# Mutational analysis of a nanobody against a pilus chaperone

A lone tryptophan, set in a β-strand among aliphatic and basic residues, is the most distinctive feature of the site examined here. It belongs to the target, a fimbria/pilus periplasmic chaperone from Enterobacterales.

Target sequence: MKKTSIYTFFVLTLLNSEYSSAAIALDRTRAIYEEGTKAISLKISNESNQLPYLAQAWIEDENFNKVTKPLLITPPIQRIEPGSKSMIRISSLPEVKDLPQDRETLFYFNLREIPPRSDKPNIMQIALQTRIKLFYRPSSIMTDSGKPWQNKLILTKEKNGYTVENPTGYYITIPDIQSYN

Starting nanobody: QVQLQESGGGLVQAGGSLRLSCAASGGTISNYALAWFRQAPGKAREFAAGILLDDFRTDYEDSVKGRFTISRDNAKNTMYLQMNSLKPEDTAVYYCAAKPYFSVDPNNLFGNMDYWGKGTQVTVSS

The two are predicted to dock like this:
Amino acid sequence: MKKTSIYTFFVLTLLNSEYSSAAIALDRTRAIYEEGTKAISLKISNESNQLPYLAQAWIEDENFNKVTKPLLITPPIQRIEPGSKSMIRISSLPEVKDLPQDRETLFYFNLREIPPRSDKPNIMQIALQTRIKLFYRPSSIMTDSGKPWQNKLILTKEKNGYTVENPTGYYITIPDIQSYN
Amino acid sequence: QVQLQESGGGLVQAGGSLRLSCAASGGTISNYALAWFRQAPGKAREFAAGILLDDFRTDYEDSVKGRFTISRDNAKNTMYLQMNSLKPEDTAVYYCAAKPYFSVDPNNLFGNMDYWGKGTQVTVSS
């Protein structure tokens, strides 16, 4: 009686843990390209044990327009065998000199899987896309590692709330803001 | 800018075969999604076949599946369309087309192609 109840609970727990995951996985959730770096390498892997996938990669500007400069992706598409790993390289072009030198510039790096062709009828194939923030960081604003720049936000009390000001040249993510009296 | 030039069209009897070639210059085809489109007399230009990376992903319009084979030779910078068991309804101008991989739309892999050849006539007589 007790063994049957434990076994049933275990089976239900396993069924609830099988929500979607990408076949092509990326090693990070944001990327930083520092000026002076020859290239950065992003690691990717095919988590499928069964099928090869294509990994398609591209960069968008802050308005989600696809761009080919001032940062370059190599290769823009590649085949990754089951269980295999590979890399995507991001390098700079001379046009990075035209970007603001007193702040980071926001881009998006995109990685999408393209599944192999299926010959089976009534098969729905799901192709997942990962989009992460990609920051270009000029050398003129680089700081010592380990310094918390996020605490430099300036809060100014207004009549009906607060104004948040970011005096740094860095992009800052504000996950949760609470007001205190 | 990549430039595309088709060749290998002509007149063939029904049941016959032709091989079309699409030579590229001004760019390397290894950086492009490639496709063949065709335009029959009085009809809109329509997708026939497309290829991403050699033979990993090839797509065909239903009426040509099993008869047409798209391929590419990156060393020769050339795409091919092998057309077998030709039918009078295959009579059309055939265009090769290219799109840089970074521009490929995941929901329409061969849509809105950027570069086009001038076309080659294929005529299939009954």
């Amino acid at each position: 009686m007790k063994k049957t109840s434990i076994y049933t609970f275990f089976v239900l727990t396993l069924l609830n843990s099988e929500y979607s995951s990408a076949a092509i996985a990326l090693d990070r959730t944001r990327a930083i390209y520092e000026e002076g770096t020859k290239a950065i390498s992003l690691k990717i892997s095919n988590e499928s044990n069964q099928l090869p996938y294509l990994a398609q990669a591209w960069i968008e500007d802050e308005n989600f327009n696809k761009v080919t400069k001032p940062l370059l992706i190599t290769p823009p598409i590649q085949r990754i065998e089951p269980g295999s790993k590979s890399m995507i390289r991001i390098s700079s072009l001379p046009e990075v000199k035209d970007l603001p030198q007193d702040r980071e510039t926001l881009f998006y790096f995109n990685l999408r899987e393209i599944p192999p062709r299926s010959d089976k009828p009534n098969i729905m194939q799901i192709a997942l896309q990962t989009r992460i923030k990609l920051f270009y960081r000029p050398s003129s604003i680089m700081t010592d590692s380990g310094k918390p720049w996020q605490n430099k936000l300036i809060l100014t009390k207004e009549k009906n709330g607060y104004t948040v000001e970011n005096p740094t040249g860095y992009y800052i993510t504000i996950p949760d803001i609470q007001s205190y009296n | 800018q990549v430039q595309l030039q088709e060749s290998g069209g002509g007149l063939v009897q029904a049941g016959g075969s032709l091989r079309l070639s699409c030579a590229a210059s001004g760019g390397t085809i290894s950086n492009y999604a490639l496709a063949w489109f065709r335009q029959a007399p009085g009809k809109a230009r329509e997708f026939a076949a497309g290829i991403l990376l050699d033979d990993f992903r090839t797509d065909y319009e239903d009426s040509v599946k099993g008869r047409f084979t798209i391929s590419r030779d990156n060393a020769k910078n050339t795409m091919y369309l092998q057309m077998n068991s030709l039918k009078p309804e295959d009579t059309a101008v055939y265009y090769c087309a290219a799109k840089p991989y970074f521009s490929v739309d995941p929901n329409n892999l061969f849509g809105n192609m950027d570069y086009w050849g001038k076309g080659t006539q294929v005529t299939v007589s009954s």

Residues are numbered sequentially along each chain, without an antibody numbering scheme. All structures are predicted, and each effect reported rests on a computed assessment of the interface rather than a measurement. Every trial mutates the baseline, the best binder so far.

## Phe56Leu and Tyr101Phe

The calculation favors Phe56Leu in CDR2 combined with Tyr101Phe in CDR3. Leu56 keeps contact with the target's Pro52, Tyr53, Leu54, Arg79 and Pro116, gives up Pro115, and adds a main-chain hydrogen bond with Arg117. Phe101 loses a backbone hydrogen bond to target Gln56 but touches Pro76 as well as Ile77, while binder Asp54 gains a salt bridge to target Arg79. This trial cannot apportion the credit, and both mutations enter the baseline.

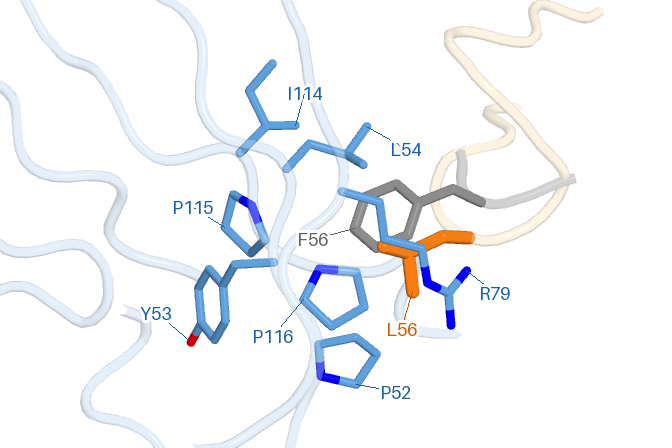
Phe56Leu, with the old side chain gray, the new one orange, and target residues including Tyr53, Leu54 and Pro116 blue. In every panel, a dashed line is a polar contact in that particular model; the description keeps to bonds found in a majority of the models.

## Phe102Leu

Phe102Leu in CDR3 is favored and carried forward. The backbone hydrogen bond to target Lys66 persists, and packing extends from Pro76 alone to Thr68 and Leu72. The flexible leucine may fit this surface better than a flat ring.

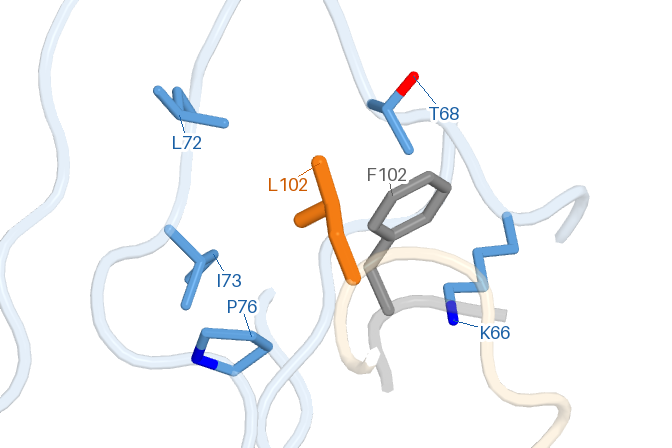
Phe102Leu beside target Lys66, Thr68, Leu72 and Pro76.

## Pro106Trp

Pro106Trp in CDR3 is favored by the calculation and joins the baseline. Proline lies against target Trp58 and Arg112, whereas tryptophan leaves Trp58 and spans Arg112, Ile114, Pro115, Gln125 and Ala127. Binder residues 106 and 107 lose hydrogen bonds to target Arg112, but binder Asp55 gains a salt bridge to target Arg79, and binder Arg57 a hydrogen bond to target Gln125. The broad indole plausibly buries enough surface to help offset the losses.

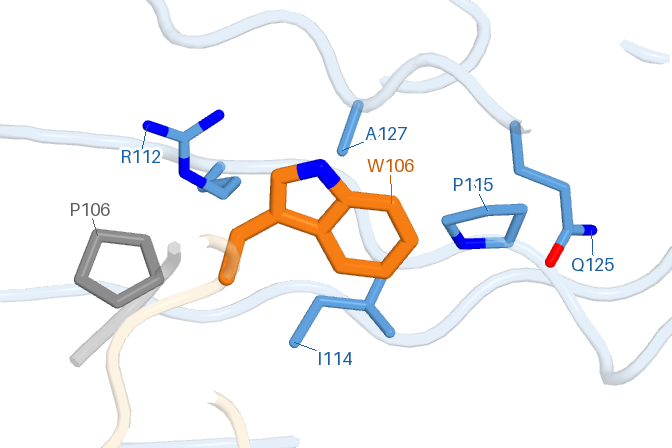
Pro106Trp near target Arg112, Ile114 and Gln125, with the old binder laid onto the new pose.

## Phe101Tyr and Ser103His

Together, Phe101Tyr and Ser103His are favored, and both are retained. The restored tyrosine makes the same contacts as phenylalanine in the current baseline, with target Gln56, Pro76 and Ile77. Ser103 only grazes target Lys66, and histidine finds no stable partner. The benefit may be indirect, since Lys66 gains a salt bridge with binder Asp105, although it loses a backbone hydrogen bond with binder Val104.

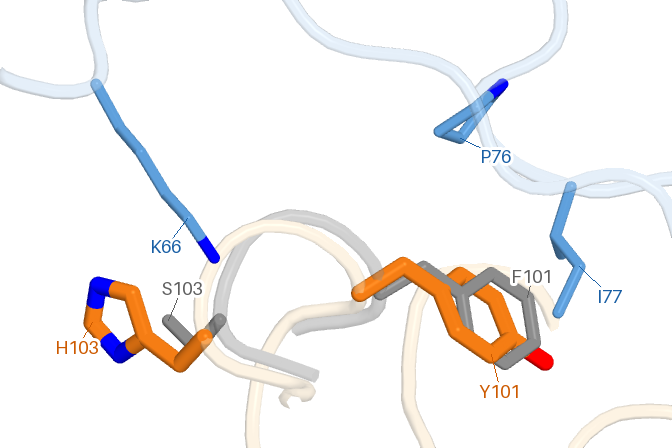
Phe101Tyr and Ser103His with target Lys66, Pro76 and Ile77.

## Leu52Asn and Leu53Ile

The CDR2 pair Leu52Asn and Leu53Ile is strongly disfavored, so the baseline stands. Binder Leu52 ordinarily covers target Leu54 and Ile114, while binder Leu53 meets target Leu54, Gln78 and Arg79. The variant cannot be placed reliably. A polar amide may suit this nonpolar patch poorly, but neither mutation is isolated.

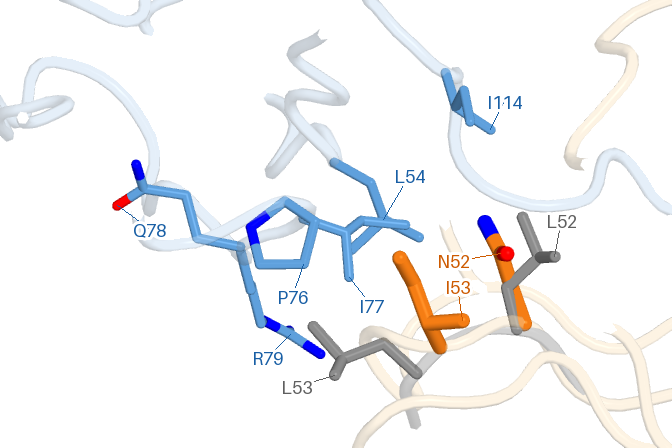
Leu52Asn and Leu53Ile superimposed on the baseline pose, near target Leu54, Arg79 and Ile114.

## Leu53Val and Val104Arg

The calculation strongly disfavors Leu53Val with Val104Arg, and neither is kept. One shortens a side chain resting on target Leu54, Gln78 and Arg79, and the other brings bulk and charge against Gln56. Either could be responsible, and no dependable pose emerges.

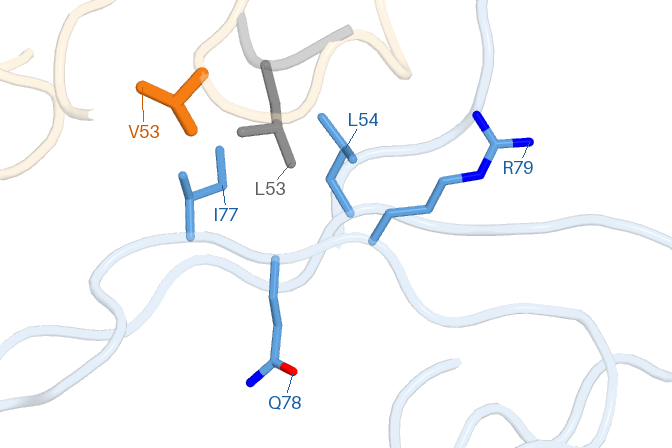
Leu53Val laid onto the baseline pose, beside target Leu54, Gln78 and Arg79.

## Leu56Ile and Leu102Thr

Combining Leu56Ile and Leu102Thr is disfavored, leaving the baseline unchanged. Both positions keep their backbone hydrogen bonds, but Ile56 loses target Pro116, and Thr102 lacks the packing that leucine now makes with target Trp58 and Lys66. Binder Asp55 also loses its salt bridge. These losses apparently outweigh new hydrogen bonds from binder Thr58 and Val104.

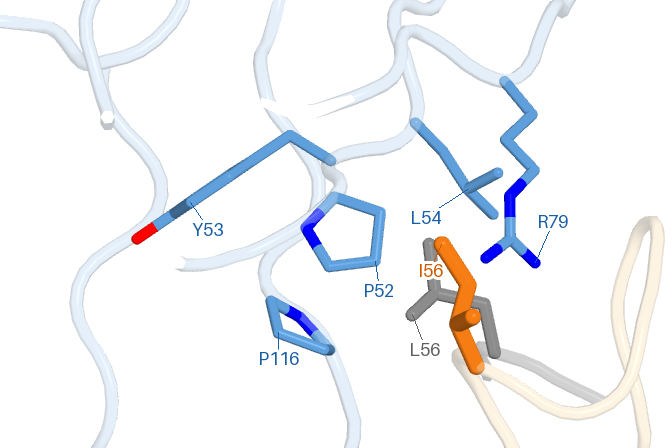
Leu56Ile among target Pro52, Tyr53, Leu54, Arg79 and Pro116.

## Leu52Trp

Leu52Trp is heavily disfavored and set aside. Its pose is too uncertain to interpret, but the space that leucine fills against target Leu54 and Ile114 may be too small for an indole. Hydrophobicity alone seems insufficient here.

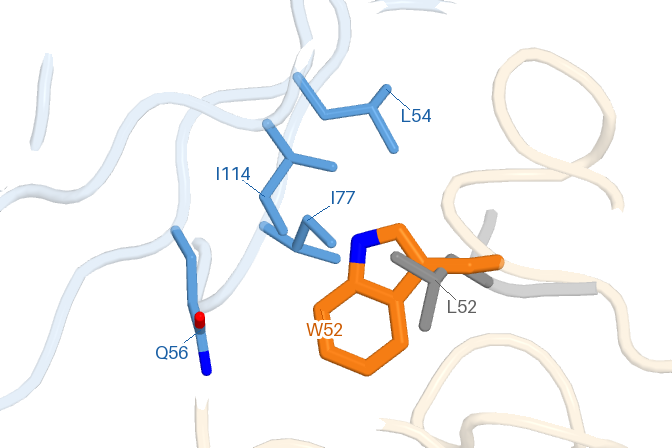
Leu52Trp overlaid on the baseline pose, with target Leu54, Gln56, Ile77 and Ile114.

## Leu56Phe and Leu102Glu

Leu56Phe with Leu102Glu is disfavored by a wide margin and dropped. The pair returns a ring to the surface around target Tyr53 and replaces nonpolar packing on Trp58 and Lys66 with a carboxylate, which is generally costly to bury. Without a trustworthy pose, the cause remains unresolved.

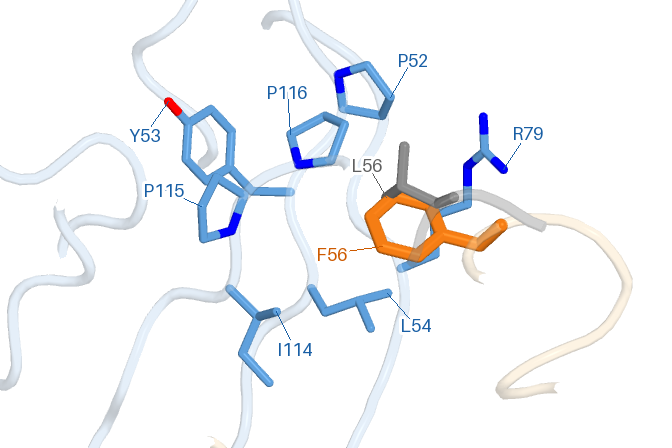
Leu56Phe with target Tyr53, Leu54, Pro115 and Pro116.

## Leu53Arg and Leu56Val

The calculation sharply disfavors Leu53Arg with Leu56Val, and both leucines stay. The variant's contacts cannot be assigned with confidence. Arginine might be repelled by target Arg79, which both leucines touch, and valine may be too short to reach from Pro52 to Pro116.

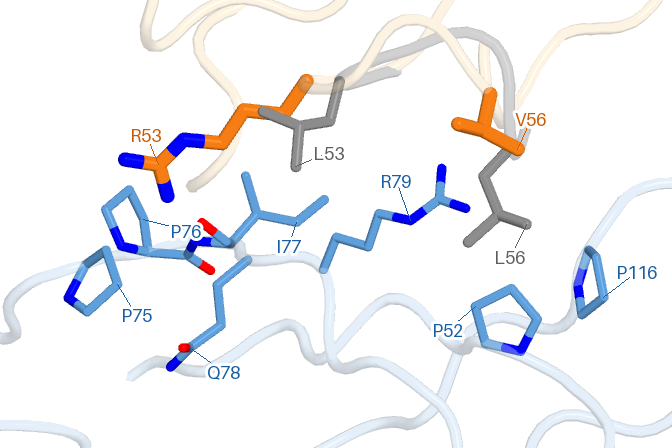
Leu53Arg and Leu56Val placed on the baseline pose, near target Pro52, Gln78, Arg79 and Pro116.

## Asp54Tyr and Asp55Ile

Asp54Tyr and Asp55Ile in CDR2 are strongly disfavored as a pair and are not adopted. Both aspartates form salt bridges with target Arg79, which neither replacement can do. Lost charge pairing is a reasonable explanation, although no reliable complex is predicted.

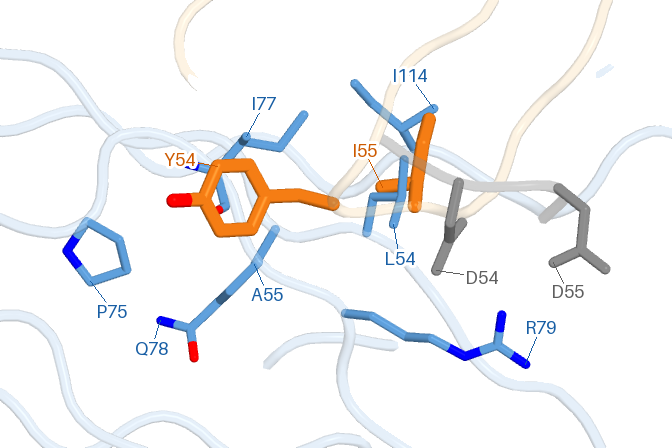
Asp54Tyr and Asp55Ile superimposed on the baseline pose, near target Ile77, Gln78 and Arg79.

## Leu102Arg

Leu102Arg is heavily disfavored by the calculation, so leucine remains. Arginine preserves the backbone hydrogen bond to target Lys66 but trades packing on Trp58 and Lys66 for Thr68. Together with the earlier variants, this suggests a preference for a medium-sized aliphatic side chain.

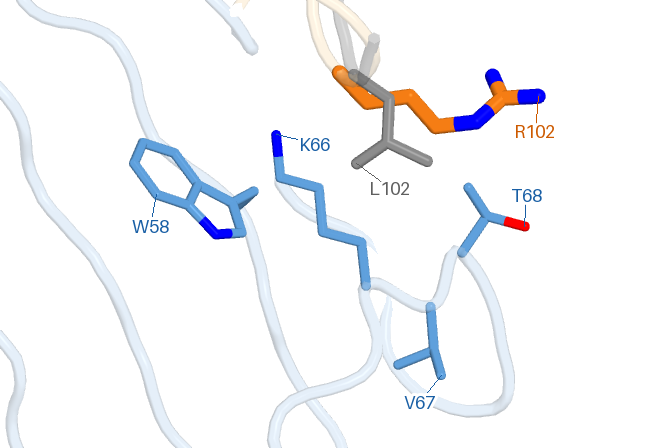
Leu102Arg beside target Trp58, Lys66, Val67 and Thr68.

## Val104His

The calculation strongly disfavors Val104His, which is discarded. Valine rests against target Gln56 and forms a backbone hydrogen bond with it. Histidine, like arginine earlier, yields no credible pose, perhaps because larger, polar side chains obstruct this close approach.

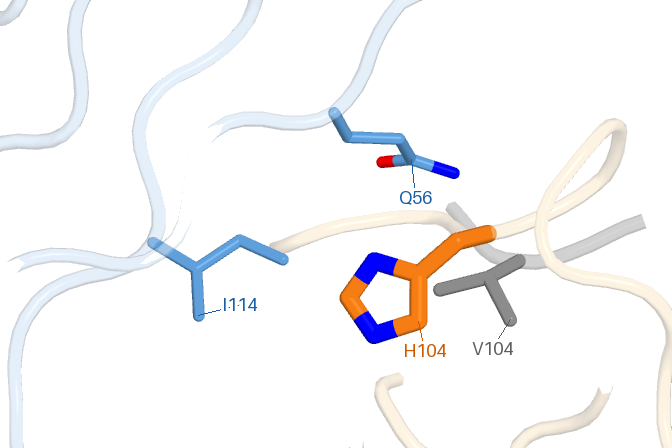
Val104His with target Gln56 and Ile114.

## Leu56Phe

On its own, Leu56Phe is strongly disfavored and is not kept. The ring regains target Pro115, but the main-chain hydrogen bond with Arg117 disappears. Binder Asp54 loses its salt bridge, and binder Arg57 loses target Ile114 and Gln125. This largely mirrors the first trial and suggests that the ring's bulk keeps neighboring CDR2 residues from settling onto the target.

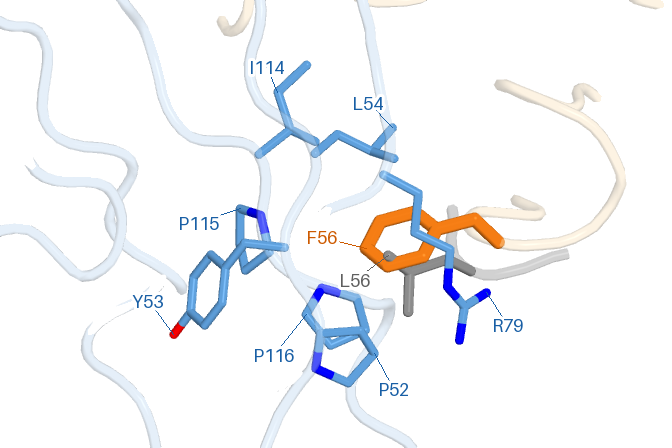
Leu56Phe among target residues including Arg79, Ile114, Pro115 and Pro116.

## Leu53Ile and Leu56Phe

Pairing Leu53Ile with Leu56Phe is disfavored by a wide margin, and the baseline holds. Ile53 exchanges target Arg79 for Ile77, Phe56 again lacks the bond to target Arg117, and binder Asp54 and Asp105 lose their salt bridges. Since phenylalanine alone is very costly, the contribution of isoleucine is unclear.

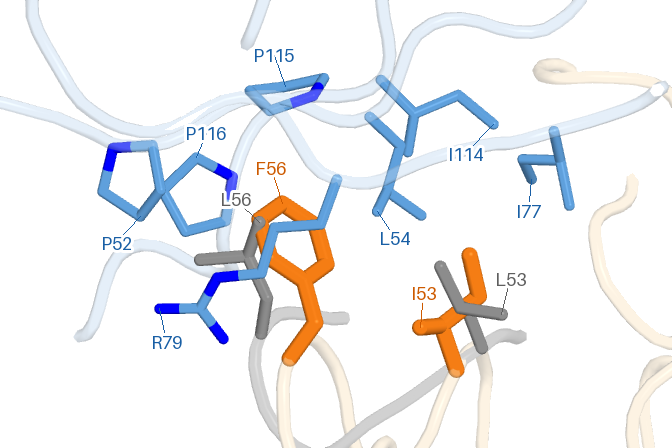
Leu53Ile and Leu56Phe with target Leu54, Ile77, Arg79 and Pro115.

## The design carrying Phe56Leu, Phe102Leu, Ser103His and Pro106Trp

The best design is the baseline established in the fourth trial. The calculation strongly favors it over the starting nanobody, and its interface is predicted with confidence.

Final sequence: QVQLQESGGGLVQAGGSLRLSCAASGGTISNYALAWFRQAPGKAREFAAGILLDDLRTDYEDSVKGRFTISRDNAKNTMYLQMNSLKPEDTAVYYCAAKPYLHVDWNNLFGNMDYWGKGTQVTVSS

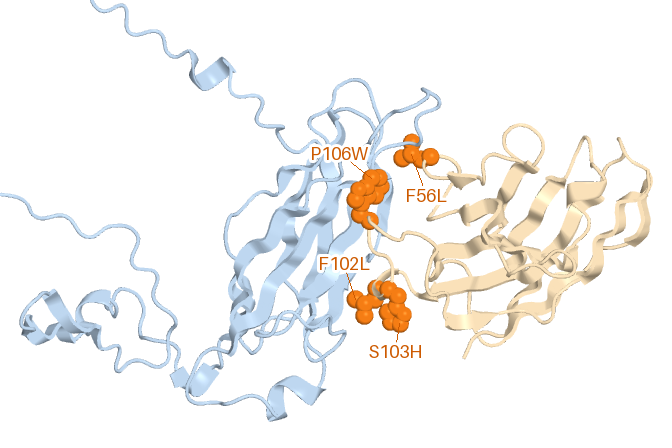
The final complex, with the target pale blue, the binder pale orange, and side chains that differ from the start as orange spheres.

In CDR2, the predictions favor leucines at binder positions 52, 53 and 56, gathered around target Leu54, and aspartates at 54 and 55 facing target Arg79. Binder Arg57 reaches target Ile114, Pro115 and Gln125, while its neighbors on either side make backbone hydrogen bonds with target Arg117.

In CDR3, they favor leucine at 102 near target Trp58, a compact valine at 104 against target Gln56, and a broad tryptophan at 106 across target Arg112 and Ile114. An aromatic ring at 101 covers target Pro76 and Ile77, and binder Asp105 pairs with target Lys66.

The clearest things to avoid, judged from single mutations, are bulky rings at binder positions 52 and 56, arginine at 102 and histidine at 104. Paired mutations also caution against removing both CDR2 aspartates or replacing Leu53. Overall, the predictions favor closely fitted aliphatic side chains, acidic partners for the target's Arg79 and Lys66, and added bulk at binder position 106.